# A minibinder on a bacterial sigma-70 factor

The starting design is a 76-residue minibinder that lays its first and third helices against a bacterial RNA polymerase sigma factor of the sigma-70 family. All structures and binding effects here are computed, not measured in a laboratory.

Target: MNKGLDKYLEEIGKAKLLTIDEELELVKAVQQKGTDCDEMKQLEKASARFVVSVANQYKDKGLTLMELVDAGMVGLRRAAMKYDLKTDFKFIAYAVWWIRQAIIQAIEEKK

Starting design: SEEEEEEAYINFMINFFGNVDVSDEEEGMKEFEEALEKWVEELRKQGFSEETIEELKKLARRDVPKLLKKLKEQQQ

In silico complex, binder last:
């Protein structure tokens, strides 16, 4: 039994959805500071359950779940830097496409 | 509740944009309409009111075309 993975999954399942204003504040800060900042860590924590949800669709493809999640976080960071702050749709809805593309790329690169 | 509605909305967006090919907007919109019909049935099974379902449909119809266009533009 992988207790570290189980603990991680339990903790991210408790995270509350960010409002659109909360998302915008974090994404704006990330775009100003780059992805190596506390705001990116907060965005990753709030988004982690969605990254896991996408990663689960690719289990059994040659990477562990955590490798898939790590790849998805690369996609999340790309989305944060590319998101148009003037839009009126949720950041996470935009980000999910980037998360998936990064996971697919990681799977292909492992071959 | 508003949290349940937002969760349902985000889950729909995750499932849809996780499977769509954004390079063909016309096909993406066809896939969206099909997914929307299935999602409405799921929302009814979960007990959401028809009023809430209509609000969620309107929101998806507002947001999905904008997202498809934005993602197509950004993928090069």
């Amino acid at each position: 039994m992988n207790k570290g993975l189980d603990k991680y999954l339990e903790e991210i399942g408790k995270a509350k959805l960010l409002t659109i204003d909360e998302e915008l504040e974090l994404v704006k800060a990330v775009q100003q500071k780059g992805t190596d900042c506390d705001e990116m860590k907060q965005l990753e924590k709030a988004s982690a359950r969605f990254v896991v949800s996408v990663a689960n669709q690719y289990k059994d493809k040659g990477l562990t779940l955590m490798e898939l999640v790590d790849a998805g976080m690369v996609g999340l960071r790309r989305a944060a830097m590319k998101y148009d702050l003037k839009t009126d749709f949720k950041f996470i809805a935009y980000a999910v496409w980037w998360i998936r593309q990064a996971i697919i790329q990681a799977i292909e690169e492992k071959k | 509740s508003e949290e349940e509605e937002e969760e349902a909305y985000i889950n729909f967006m995750i499932n849809f944009f996780g499977n769509v090919d954004v390079s063909d907007e016309e096909e993406g919109m066809k896939e969206f309409e099909e997914a929307l019909e299935k999602w409405v049935e799921e929302l009814r099974k979960q007990g959401f009111s028809e009023e809430t379902i209509e609000e969620l449909k309107k929101l998806a119809r507002r947001d999905v075309p904008k997202l498809l266009k934005k993602l197509k533009e950004q993928q090069q």

The binder's first helix covers the target's Phe50, Val54 and Ile92, while its third follows Phe89, Tyr94, Trp97 and Trp98. Each variant is built on the running best, initially this design. Mutated residues are always the binder's, and the partners they touch are the target's.

## The third helix and the charged rim

Is a variant with glutamine in place of Leu67 and asparagine in place of Leu71 predicted to bind better, worse or the same? Leu67 touches the target's Phe89, Ala93 and Tyr94; Leu71 touches Tyr94, Trp97 and Trp98.

Result: Far worse. No reliable pose emerges, probably because polar amides suit this aromatic surface poorly.

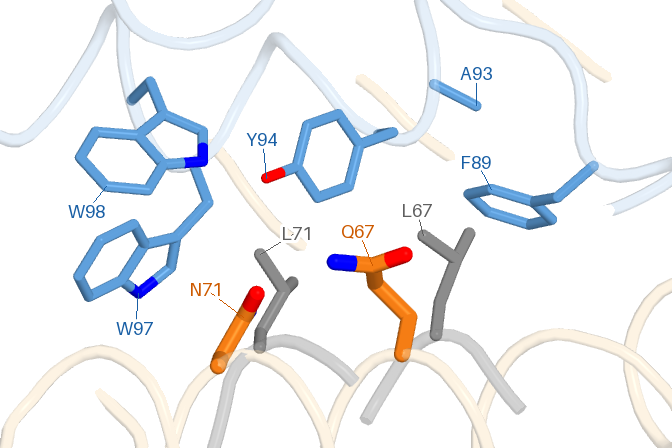
Gln67 and Asn71 by target Phe89, Ala93, Tyr94, Trp97 and Trp98, with old side chains gray, new ones orange and target residues blue. These views use one predicted model apiece and draw its polar contacts as dashes; the text goes by what most predictions agree on, which may be fewer bonds.

Does valine in place of Leu67, with arginine in place of Lys70, improve or worsen predicted binding? Leu67 rests by Phe89, and Lys70 forms a salt bridge with Asp84.

Result: Worsens it greatly. The binder's placement becomes uncertain. Arginine keeps the charge, so valine's shorter reach may be responsible.

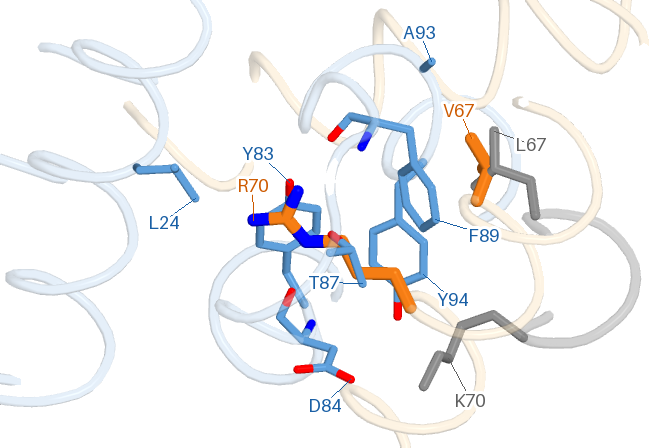
Val67 and Arg70, overlaid on the earlier pose, near target Asp84, Phe89 and Tyr94.

What is the computed verdict on arginine in place of Glu6 and methionine in place of Lys66: help, hindrance or neither? Glu6 touches Leu17 and pairs with Lys90; Lys66 touches Phe89 and pairs with Asp88.

Result: A hindrance. The nonpolar contacts survive, but the salt bridges go, and Arg6 may repel the target's Lys90.

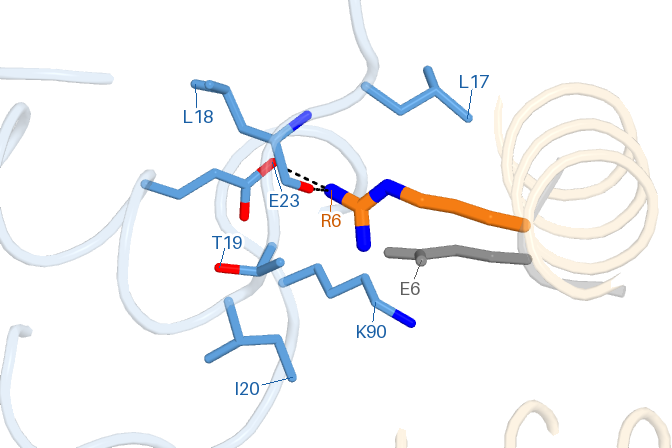
Arg6 near target Leu17, Glu23 and Lys90.

Is predicted binding better, worse or the same with glycine in place of Ile10 and arginine in place of Lys66? Ile10 covers Phe50 and Ile92, while Lys66 meets Asp88 and Phe89.

Result: Worse. Arg66 retains its partners, but Gly10 only grazes Leu17, and the binder's Glu6 loses its contacts. Lost packing and glycine's helix-loosening flexibility are plausible causes.

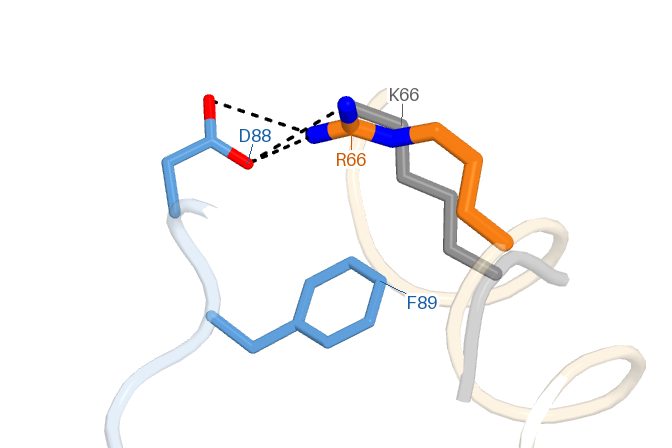
Arg66 beside target Asp88 and Phe89.

Does lysine in place of Arg62, with tyrosine in place of Leu67, improve or worsen modelled binding? Arg62 hydrogen-bonds to Asp88's backbone; Leu67 lies against Phe89, Ala93 and Tyr94.

Result: Worsens it sharply. Lys62 pairs with Asp88. Tyr67 bonds to Lys90's backbone but leaves Tyr94, and the binder's Val22 leaves Trp97, suggesting the ring is too bulky.

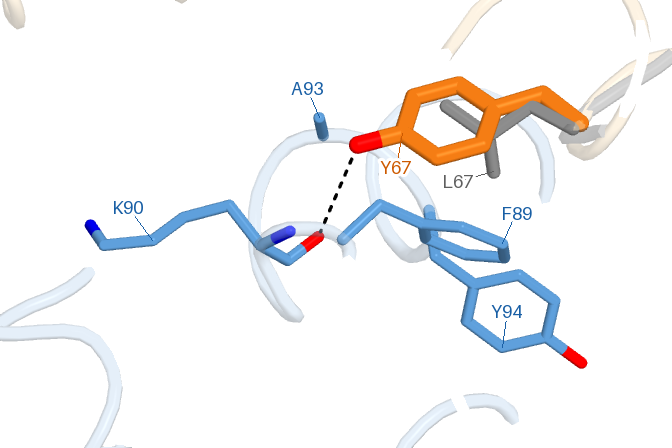
Tyr67 among target Phe89, Lys90, Ala93 and Tyr94.

Are lysine in place of Glu7 and arginine in place of Gln74 a predicted help, hindrance or neither? Glu7 pairs with Arg49. Gln74 hydrogen-bonds to Tyr94 and Lys82's backbone, and touches Trp98.

Result: A major hindrance. The model finds no dependable arrangement. Lysine may repel Arg49, and arginine may not reproduce glutamine's bonds.

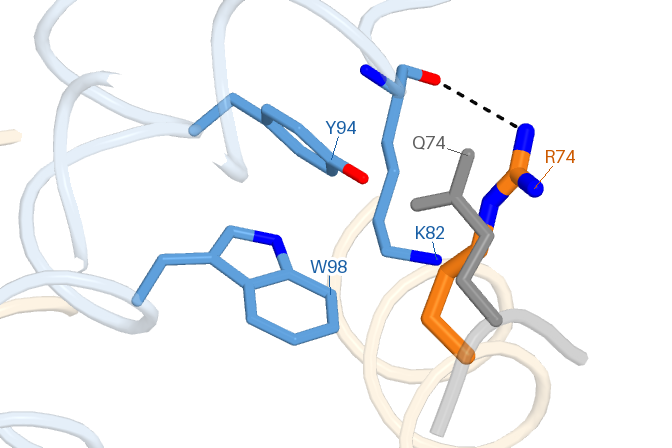
Arg74 near target Lys82, Tyr94 and Trp98.

Should aspartate in place of Asn19, with alanine in place of Leu67, bind better, worse or the same in the model? Asn19 has no lasting partner; Leu67 spans Phe89, Ala93 and Tyr94.

Result: Much worse. Asp19 merely brushes Gln57 and Arg100. Ala67 reaches only Phe89, probably leaving a gap.

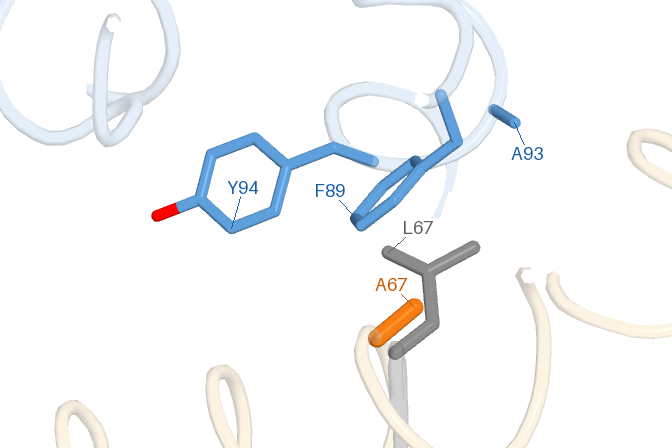
Ala67 facing target Phe89, Ala93 and Tyr94.

Does proline in place of Lys70, with phenylalanine in place of Gln74, improve or worsen predicted binding? Lys70 pairs with Asp84, and Gln74 bonds to Lys82 and Tyr94.

Result: Worsens it severely. No trustworthy pose remains. Proline likely disrupts the helix, and phenylalanine's ring cannot replace the hydrogen bonds.

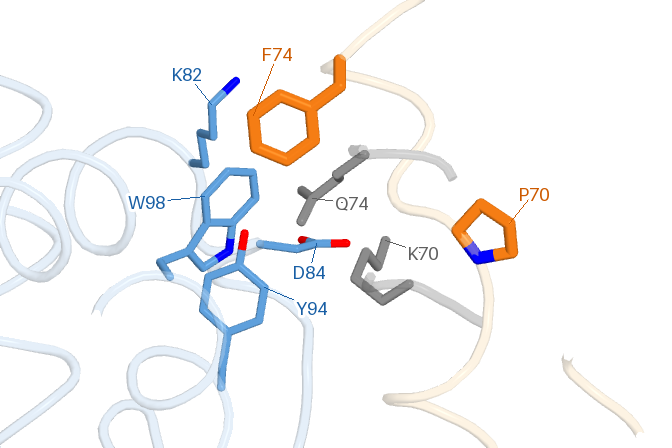
Pro70 and Phe74, overlaid on the earlier pose, near target Lys82, Asp84, Tyr94 and Trp98.

What is the computed verdict on glutamine in place of Glu6 and arginine in place of Leu67? Glu6 meets Leu17 and Lys90; Leu67 sits between Phe89 and Tyr94.

Result: A large hindrance. The complex is left unresolved, plausibly because burying arginine's charge is costly.

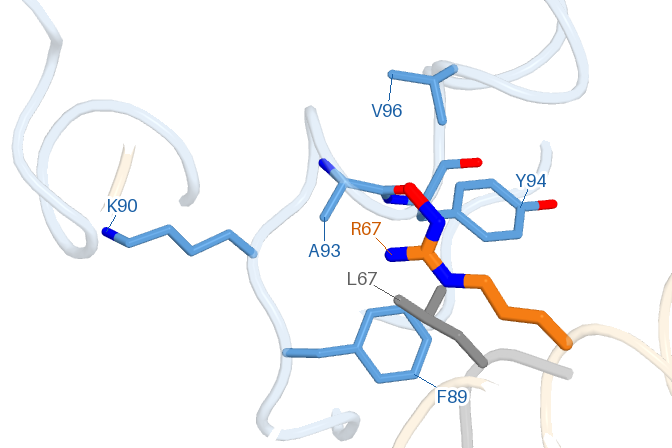
Arg67 by target Phe89, Ala93 and Tyr94.

## The first helix and the aromatic patch

Is predicted binding better, worse or the same with methionine in place of Glu7 and glutamine in place of Gly18? Glu7 pairs with Arg49, while Gly18 just skims Arg100.

Result: About the same. Met7 lies against Leu17 and Phe50. Gln18 touches Val54, bonds to Gln57 and reaches Arg100 through a backbone hydrogen bond. These gains may only offset the lost salt bridge, and the running best stands.

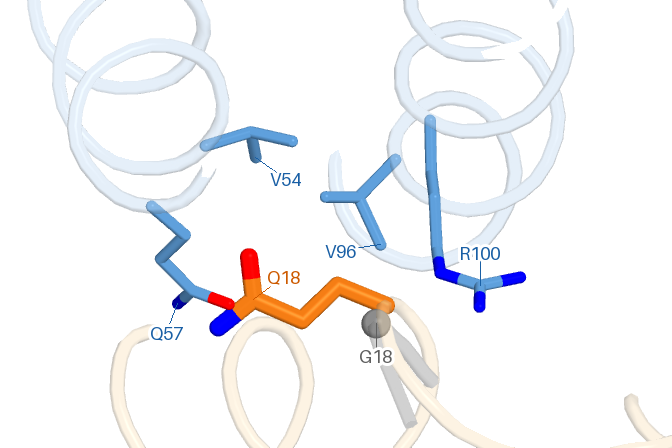
Gln18 near target Val54, Gln57 and Arg100.

Does methionine in place of Glu6, with isoleucine in place of Leu67, improve or worsen modelled binding? Glu6 meets Leu17 and Lys90; Leu67 meets Phe89, Ala93 and Tyr94.

Result: Improves it, and both mutations join the running best. Met6 trades the salt bridge for packing against Lys90 and keeps Leu17, while Ile67 retains leucine's partners. The binder's Ile10 gains Leu17, and its Phe17 gains Val96. Better nonpolar fit may explain this, though neither mutation can be credited alone.

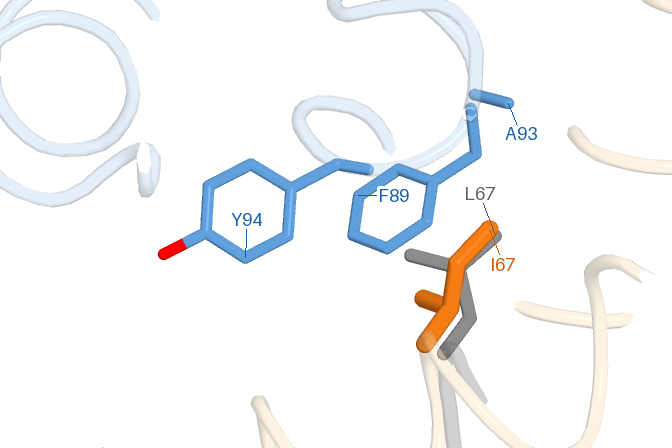
Ile67 against target Phe89, Ala93 and Tyr94.

Are aspartate in place of Gly18 and phenylalanine in place of Leu71 a predicted help, hindrance or neither? Gly18 now has a backbone hydrogen bond with Arg100; Leu71 touches Tyr94, Trp97 and Trp98.

Result: A strong hindrance. Asp18 bonds to Tyr58 and pairs with Arg100, but Phe71 misses Trp98, and the binder's Ile14 and Val22 lose Phe50 and Trp97 respectively. The rigid ring may shift the binder.

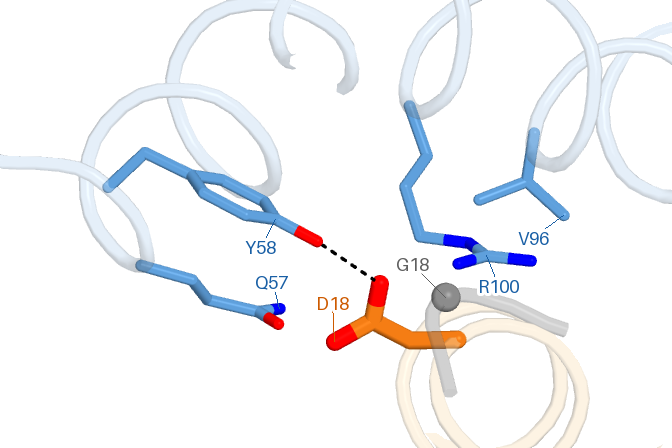
Asp18 near target Gln57, Tyr58 and Arg100.

Is a variant with lysine in place of Glu7 and tyrosine in place of Leu71 expected to bind better, worse or the same? Glu7 pairs with Arg49, and Leu71 nestles among Tyr94, Trp97 and Trp98.

Result: Far worse. Lys7 brings positive charge close to Arg49. Tyr71 bonds to the target's backbone but, like phenylalanine, misses Trp98. Repulsion and poor shape could both contribute.

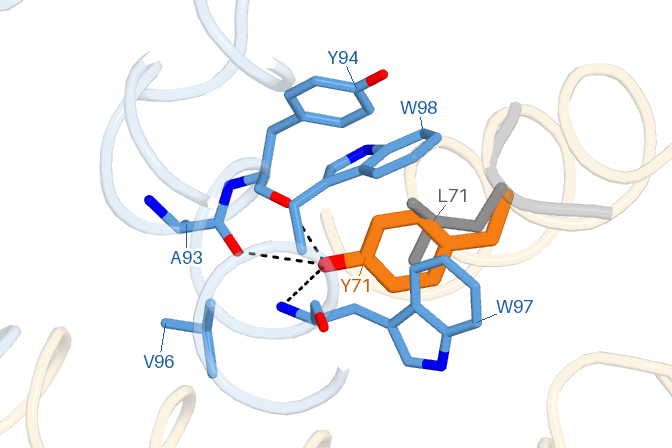
Tyr71 by target Ala93, Tyr94, Trp97 and Trp98.

Does lysine in place of Arg62, with arginine in place of Gln75, improve or worsen predicted binding? Arg62 now meets both the backbone and the charge of Asp88; Gln75 touches Trp97.

Result: Neither; it looks neutral and is not kept. Both positions retain their contacts, suggesting that Tyr67 was the problem when Lys62 appeared earlier.

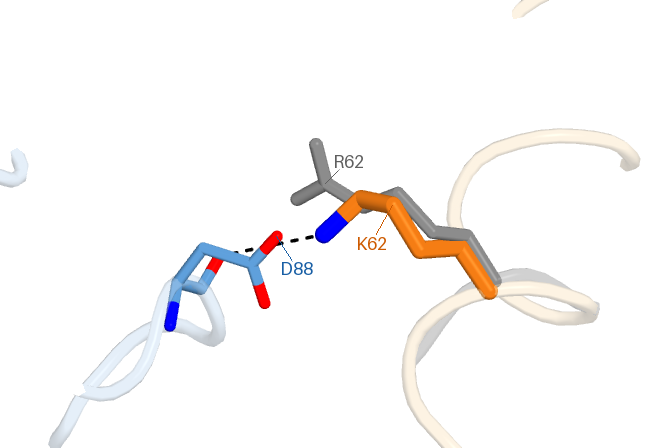
Lys62 beside target Asp88.

What is the computed verdict on threonine in place of Ile10 and alanine in place of Ile14? Ile10 touches Leu17, Phe50, Lys90 and Ile92; Ile14 touches Phe50 and Val96.

Result: Little changes, and the running best stays. Thr10 gives up Ile92, while Ala14 keeps its partners. This surface seems to tolerate smaller side chains that still reach it.

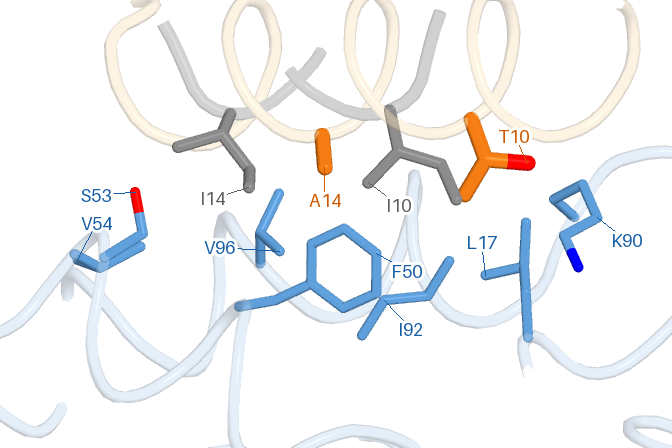
Thr10 and Ala14 near target Leu17, Phe50, Ile92 and Val96.

Is predicted binding better, worse or the same with arginine in place of Ile67 and serine in place of Gln74? Ile67 covers Phe89, Ala93 and Tyr94; Gln74 bonds to Lys82 and Tyr94.

Result: Much worse. No convincing pose appears. Arginine again puts charge on a nonpolar patch, and serine is probably too short for glutamine's bonds.

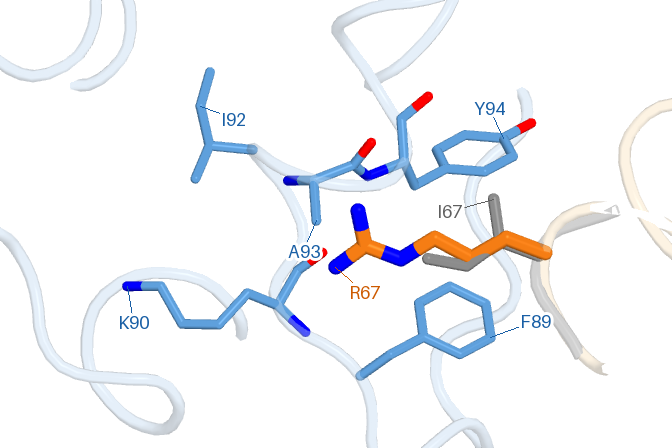
Arg67, overlaid on the earlier pose, by target Phe89, Ala93 and Tyr94.

## The contacts around the target's Arg100

Does leucine in place of Glu7, with threonine in place of Gly18, improve or worsen modelled binding? Glu7 pairs with Arg49, and Gly18 has its backbone bond with Arg100.

Result: Improves it, and both mutations enter the running best. Leu7 covers Leu17 and Phe50. Thr18 keeps the backbone bond and touches Gln57 and Tyr58, while the binder's Phe17 gains a backbone bond with Arg100. Methionine and glutamine here were neutral, so these more compact side chains may fit better.

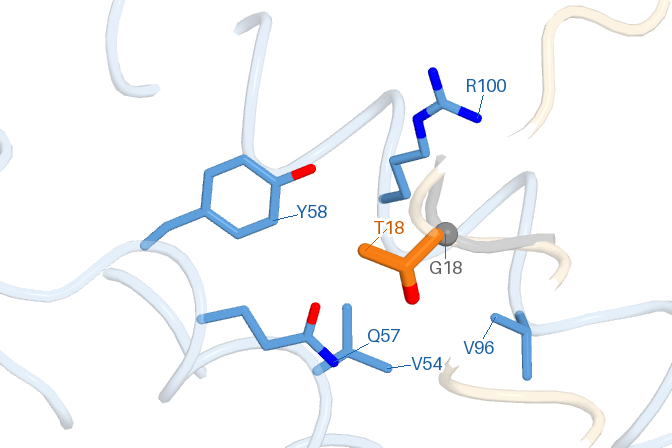
Thr18 near target Gln57, Tyr58 and Arg100.

Are leucine in place of Thr18 and histidine in place of Arg62 a predicted help, hindrance or neither? Thr18 meets Gln57, Tyr58 and Arg100; Arg62 bonds to Asp88's backbone.

Result: A hindrance. Leu18 swaps Tyr58 for Val54, which the binder's Ile14 loses, perhaps through crowding. His62 still bonds to Asp88, but its mostly uncharged ring may suit that acid less well.

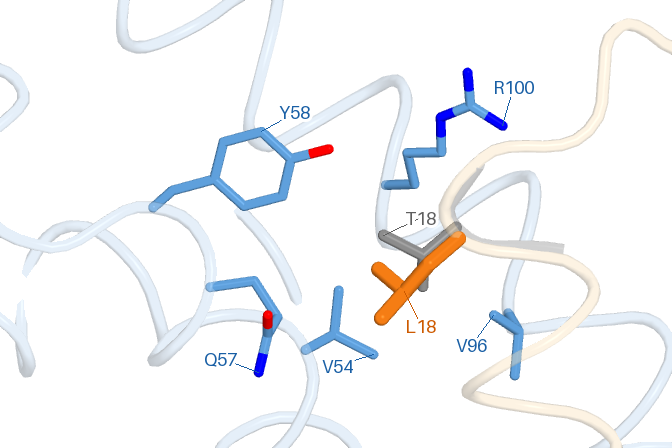
Leu18 near target Val54, Gln57, Tyr58 and Arg100.

## The whole interface

The best design overall carries Met6, Leu7, Thr18 and Ile67. It is predicted to bind far better than the start, with a confidently modelled interface.

Final design: SEEEEMLAYINFMINFFTNVDVSDEEEGMKEFEEALEKWVEELRKQGFSEETIEELKKLARRDVPKILKKLKEQQQ

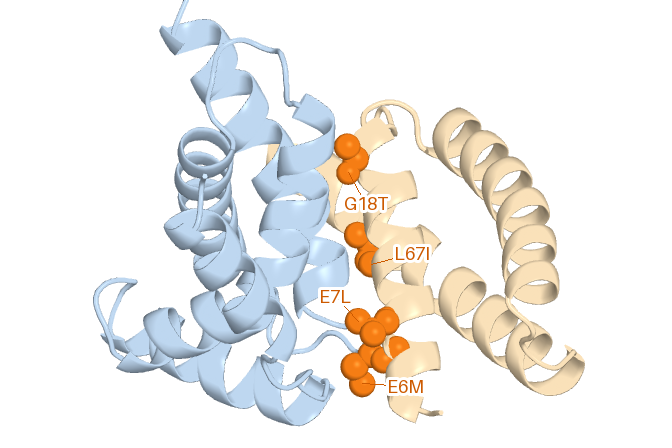
The final complex, with the target pale blue, the binder pale orange and side chains that differ from the start as orange spheres.

Because mutations came in pairs, single-position preferences are inferences. The predictions favor isoleucine or leucine at binder position 67 and leucine at 71, against the target's aromatic patch from Phe89 to Trp98. Smaller, polar, charged or aromatic replacements fare badly wherever tried there. They also favor keeping Gln74 for its hydrogen bonds, and positive side chains at 62, 66 and 70 facing the target's Asp88 and Asp84.

Along the first helix, the predictions favor nonpolar Met6 and Leu7 near the target's Leu17 and Phe50, and compact Thr18 by Gln57 and Tyr58. Positions 10 and 14 tolerate some trimming. They argue against glycine at 10, proline within the third helix, and positive charge at 6 or 7, near the target's Lys90 and Arg49.